# Tuning a nanobody against a GntR family regulator

The target is a GntR family transcriptional regulator from Micrococcales.

Target sequence: MSTQISVDLEAATAPYEQIRSQIAALINLGELAPGNRLPTVRALATDLGVAAGTVARAYKELEAEGLISSRRRAGTVVSERPGSADT

Starting nanobody, numbered sequentially along the chain: QVQLVESGGGLVQAGGSLRLSCAASGSISSIDAMGWYRQAPGKERELVAAIMLDFGSAYYADSVKGRFTISRDNAKNTVYLQMNSLKPEDTAVYYCAADDYPYYTVYWGQGTQVTVSS

Backbone model:
Amino acid sequence: MSTQISVDLEAATAPYEQIRSQIAALINLGELAPGNRLPTVRALATDLGVAAGTVARAYKELEAEGLISSRRRAGTVVSERPGSADT
Amino acid sequence: QVQLVESGGGLVQAGGSLRLSCAASGSISSIDAMGWYRQAPGKERELVAAIMLDFGSAYYADSVKGRFTISRDNAKNTVYLQMNSLKPEDTAVYYCAADDYPYYTVYWGQGTQVTVSS
């Protein structure tokens, strides 16, 4: 995960939105498939050099969009996308 | 309705370079990322590189890191793939792709052949 996305702290786009949008794009482009695990919030925050709350906000927004799910046994995983389960 | 127009493919010797271009047009206001896939004969299509149009962060497959560079133009509707130190295993059809967020639609170009000879 940490080698798949990056944060530019000097860009105008807020760090949480950079994290959210890169993960969303990798999911939609198929690099992250349903059932793939994401790092914990703390692990990704350490790897990217940002506050844990920044990653937590990105994960919360991705979950609200239906792209990821937090499951106690599986951690945070990529959700089934609309249409992908129908065929 | 997004159209992707690719150019720059061809035949090149190992160690050489090519530059691919992809221009997006149409209803592009919701395109947040663009990138390149490739598919070699007998292999699955793989994402090679992608770039976030708003802030320029890039993704690269491990197989091309350090050799390929994705970039975007100032208008954020054209992306380029600079392919250096090409190897025969880079031979594939290269497809431009655009990610339409939040609609979860991926648009594809028609592909351009890249052939790397030894």

Every structure and outcome here comes from computation, not from measurement.

## Step 1: S57E

The binder's Ser57, in CDR2, hydrogen-bonds to target Ser6. Would you expect S57E to help the binder engage?

No, it is predicted to hinder engagement severely, and the binder cannot be placed reliably. Glutamate is probably too long, or too costly to strip of water, for this small polar site.

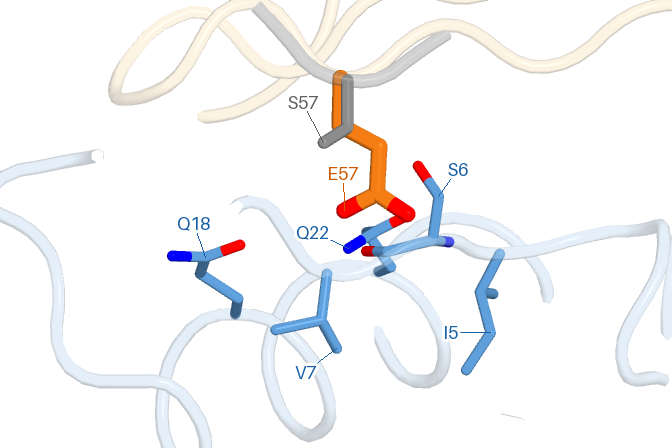
S57E overlaid on the earlier pose, with the old side chain gray, the new one orange, and target residues including Ser6, Gln18 and Gln22 blue. In every panel, a dashed line is a polar contact in that particular model; the text follows the consensus of the predictions, so the two can differ.

## Step 2: Y59N

Tyr59 in CDR2 rests against target Gln4, Leu26 and Glu31, and hydrogen-bonds to Glu31. Would Y59N be preferred over the best design so far?

No, the starting design is predicted to bind far better, and the variant's position is uncertain. Asparagine can form hydrogen bonds, but likely lacks the ring's reach and packing surface.

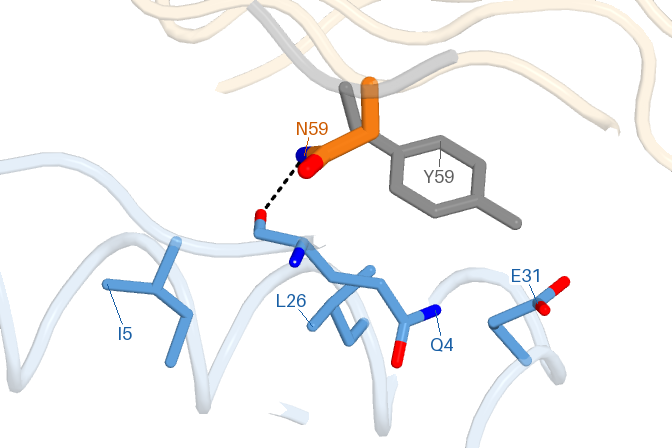
Y59N beside target Gln4, Leu26 and Glu31.

## Step 3: A50T

Ala50 in CDR2 only grazes target Leu29. Does A50T make a better, worse or equivalent binder?

A worse one, by prediction. Thr50 does press against Leu29, and binder Tyr104 gains a backbone hydrogen bond to target Asn28. Putting a hydroxyl beside a hydrophobic side chain may cost more than these contacts return.

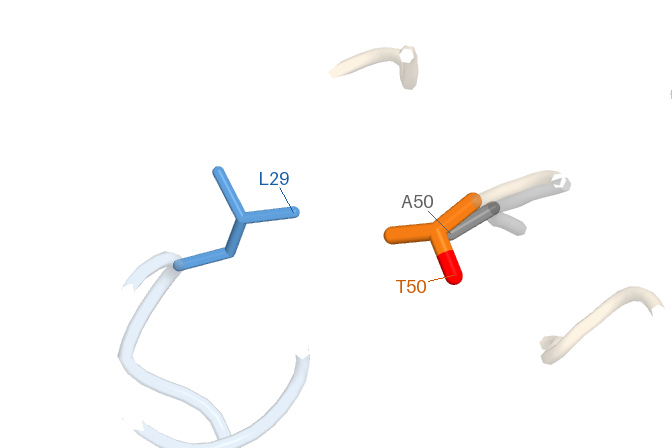
A50T next to target Leu29.

## Step 4: F55D

Phe55 in CDR2 lies against target Thr13, Gln18 and Gln22. Is the effect of F55D on affinity positive, negative or null?

The predicted effect is strongly negative, with no dependable binding arrangement. Even polar residues offer surfaces for a ring to cover, which a short, charged aspartate presumably cannot do.

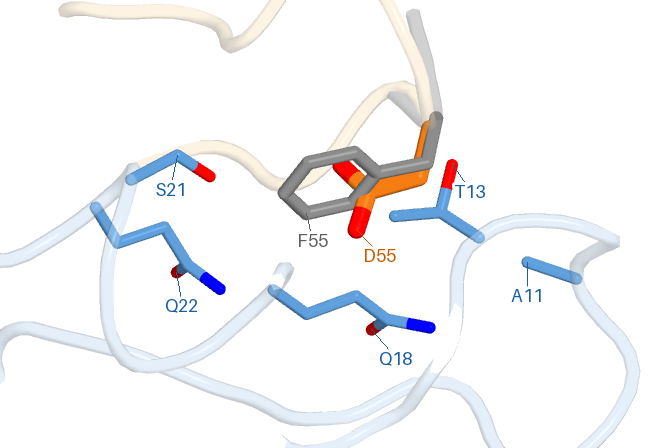
F55D overlaid on the earlier pose, near target Thr13, Gln18 and Gln22.

## Step 5: T105K

Consider T105K, at a CDR3 threonine with no lasting target contact. Does it raise, lower or preserve binding?

It roughly preserves predicted binding. Lysine also finds no steady partner, which may explain the tolerance, although binder Tyr104 loses its packing against target Asn28. The replacement is not kept.

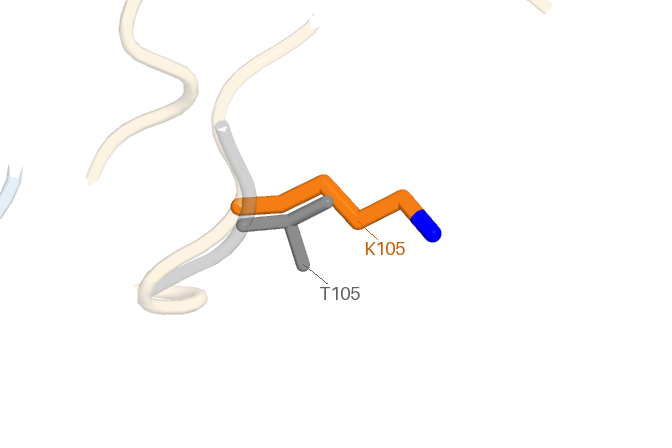
T105K, with no target residue near enough to draw.

## Step 6: S57D

S57D puts aspartate in place of the binder serine that hydrogen-bonds to target Ser6. Is this variant predicted to bind more strongly?

No, it is predicted to bind far more weakly, with no trustworthy pose. Since aspartate is shorter than glutamate and also does badly, the trouble may be negative charge or the loss of serine's hydroxyl.

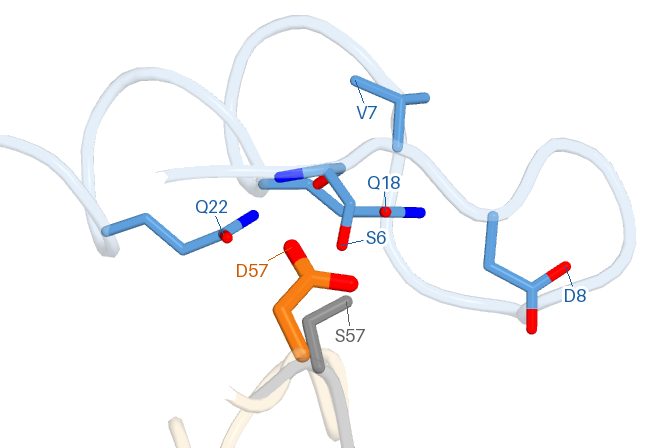
S57D overlaid on the earlier pose, near target Ser6, Asp8 and Gln22.

## Step 7: T105P

Binder Thr105 has no steady hold on the target. Would you expect T105P to help engagement?

No, it is expected to hinder it. Proline adds no stable contact, while binder Asp99 loses its packing against target Leu29 and binder Tyr101 its hydrogen bond to target Arg20. Proline's constrained backbone probably reshapes CDR3.

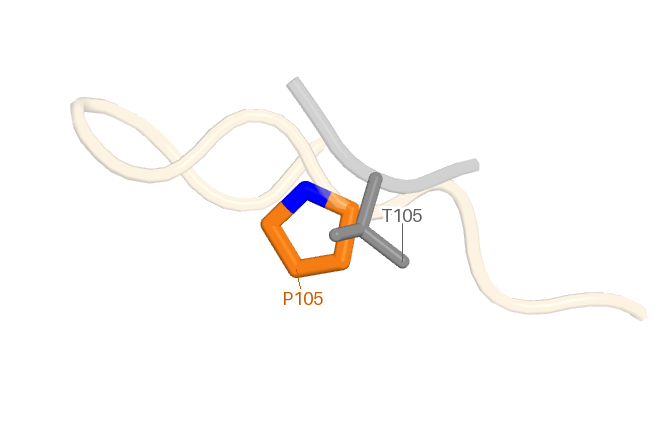
T105P, with no target residue within drawing range.

## Step 8: F55L

F55L substitutes leucine for the binder ring that covers target Thr13, Gln18 and Gln22. Would it be preferred over the best design so far?

No, the starting design has far better computed binding, and the variant's placement is unresolved. Together with F55D, this suggests that the site needs a broad, flat ring and that hydrophobicity alone is insufficient.

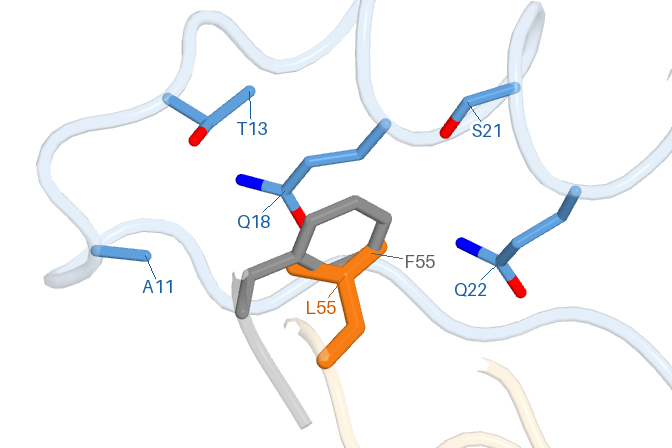
F55L facing target Thr13, Gln18 and Gln22.

## Step 9: Y101W

Tyr101 in CDR3 touches and hydrogen-bonds to both Arg20 and Glu65 of the target. Is Y101W better, worse or equivalent?

It is far worse in the prediction, which yields no reliable complex. Tryptophan lacks tyrosine's hydroxyl, and its larger ring may fit poorly.

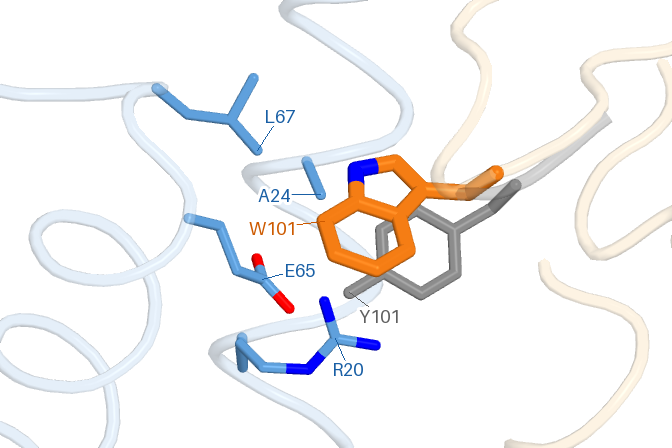
Y101W overlaid on the earlier pose, near target Arg20, Ala24, Glu65 and Leu67.

## Step 10: D54G

Asp54 in CDR2 just brushes target Thr13. Is the effect of D54G on affinity positive, negative or null?

The computed effect is sharply negative, and the binding mode becomes uncertain. So light a contact does not explain this; glycine may loosen the loop that presents binder Phe55.

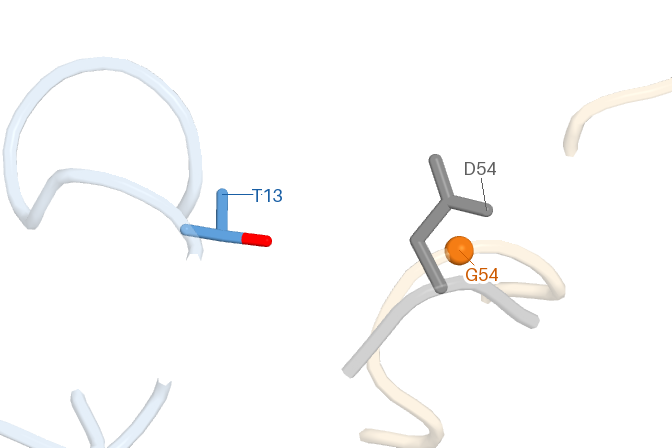
D54G beside target Thr13.

## Step 11: V106G

Val106 in CDR3 leans on target Leu29. Does V106G raise, lower or preserve binding?

It greatly lowers predicted binding, leaving no well-defined pose. Removing the side chain likely uncovers part of Leu29 and makes the loop more flexible.

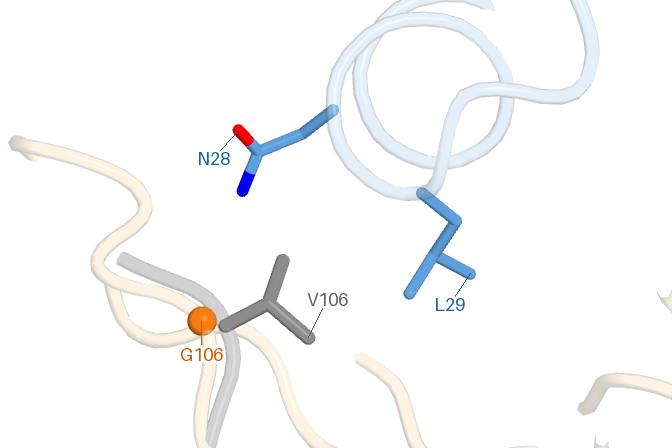
V106G overlaid on the earlier pose, near target Asn28 and Leu29.

## Step 12: A97I

Ala97 in CDR3 makes no consistent target contact. Is A97I predicted to bind more strongly?

Yes, its predicted binding is stronger. Ile97 reaches target Leu29, apparently adding enough hydrophobic contact to outweigh framework Tyr37's lost packing there. A97I is carried forward as the best design so far.

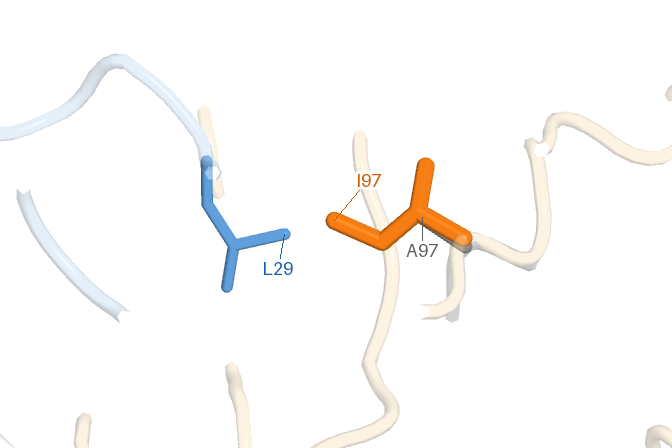
A97I next to target Leu29.

## Step 13: A50Y

With Ile97 in place, binder Ala50 still only skims target Leu29. Would you expect A50Y to help engagement?

No, it is predicted to hinder it. Tyr50 spreads across target Ala25, Leu26 and Leu29, while binder Asp99 loses contact with Leu29. As with threonine, a hydroxyl may be unwelcome on this nonpolar patch.

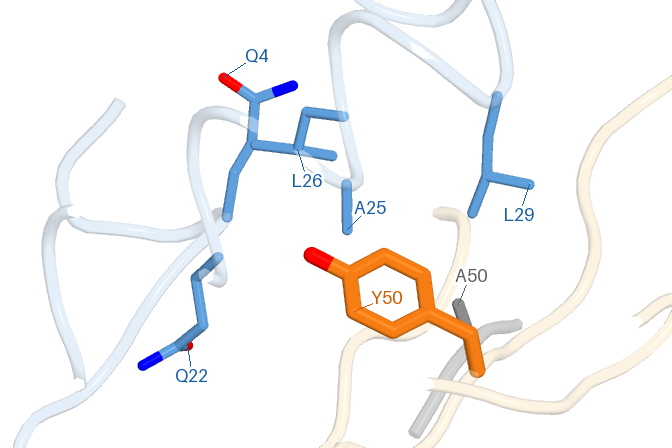
A50Y among target residues including Ala25, Leu26 and Leu29.

## Step 14: A50F

A50F replaces the same binder alanine, at the edge of target Leu29, with phenylalanine. Would it be preferred over the best design so far?

Yes, it is predicted to bind better. Phe50 covers target Ala25, Leu26 and Leu29, although binder Leu47 and Asp99 lose packing against target Glu31 and Leu29, respectively. Tyrosine reaches the same residues, which points to its hydroxyl as the liability. A50F is kept alongside A97I.

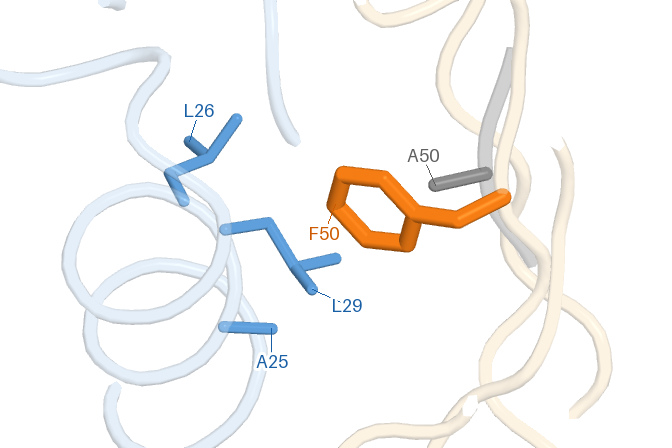
A50F facing target Ala25, Leu26 and Leu29.

## Step 15: D99L

Asp99 in CDR3 now touches and hydrogen-bonds to target Asn28. Does D99L give a better, worse or equivalent binder?

A better one, as computed, and it is kept. Leu99 lies against target Ala25 and Asn28, where a nonpolar side chain is probably easier to bury than a charge.

Neighboring contacts shift and may contribute. Binder Leu47 meets target Leu29, and binder Tyr104 gains contact with target Ala24 and a hydrogen bond to target Arg20. Binder Tyr101 loses its hydrogen bond to Arg20 and its hold on target Glu65.

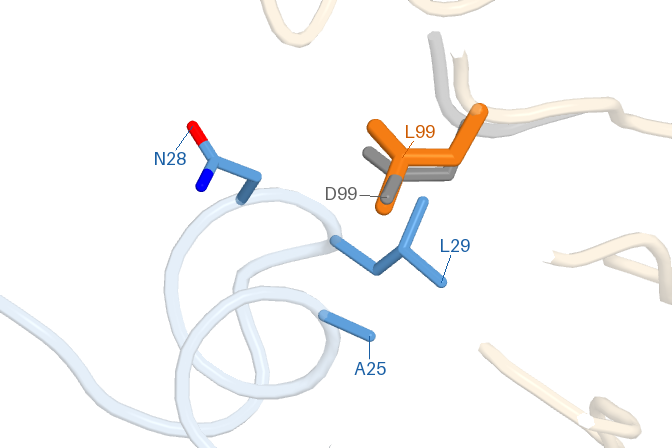
D99L beside target Ala25, Asn28 and Leu29.

## Step 16: Y101M

Binder Tyr101 now simply rests against target Arg20. Is the effect of Y101M on affinity positive, negative or null?

The predicted effect is negative, so tyrosine stays. Met101 contacts target Ser21, Ala24 and Ala25 instead, and other binder residues gain packing. However, binder Tyr104 loses its hydrogen bonds to target Arg20 and Glu65 and its contact with Ala24, suggesting that Tyr101 helps position it.

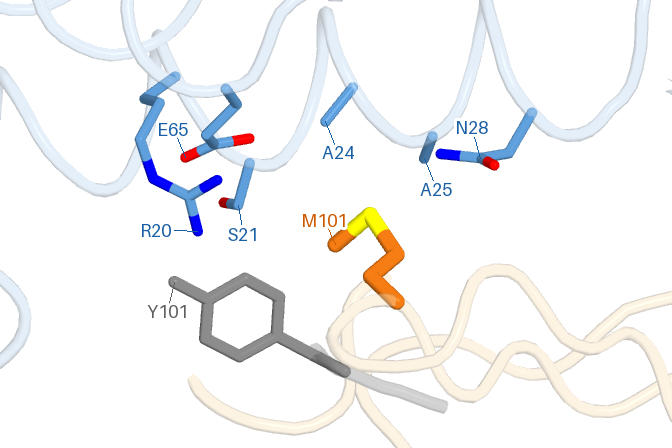
Y101M near target Arg20, Ser21, Ala24 and Ala25.

## What this target wants

The best design overall carries A50F, A97I and D99L. It is predicted to bind far better than the start, with a confidently modelled interface.

Final sequence: QVQLVESGGGLVQAGGSLRLSCAASGSISSIDAMGWYRQAPGKERELVAFIMLDFGSAYYADSVKGRFTISRDNAKNTVYLQMNSLKPEDTAVYYCIALDYPYYTVYWGQGTQVTVSS

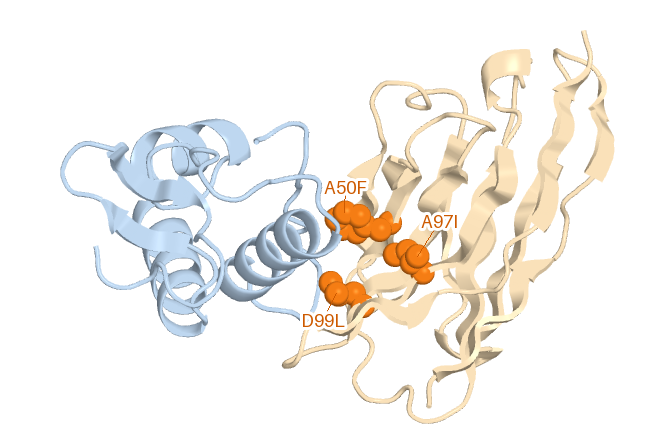
The final complex, with the target pale blue, the binder pale orange and the replaced side chains as orange spheres.

The predictions favor hydrophobic cover for the target's helical patch of Ala25, Leu26 and Leu29, supplied by binder Leu47, Phe50, Ile97, Leu99 and Val106. Nearby, binder Met52 lies against target Ser21 and Gln22, and the ring of binder Phe55 covers target Thr13, Gln18 and Gln22.

Around this packing, they favor hydroxyl-bearing side chains with hydrogen-bond partners on the target: Tyr37 with the Leu29 backbone, Ser57 with Ser6, Tyr59 with Glu31, and Tyr104 with Arg20 and Glu65. At binder position 101, tyrosine is preferred to tryptophan or methionine.

On the binder, the predictions argue against acidic residues at 55 or 57, smaller substitutes for the rings at 55 and 59, and a hydroxyl at 50. They also disfavor glycine at 54 or 106 and proline at 105, although lysine at 105 is tolerated.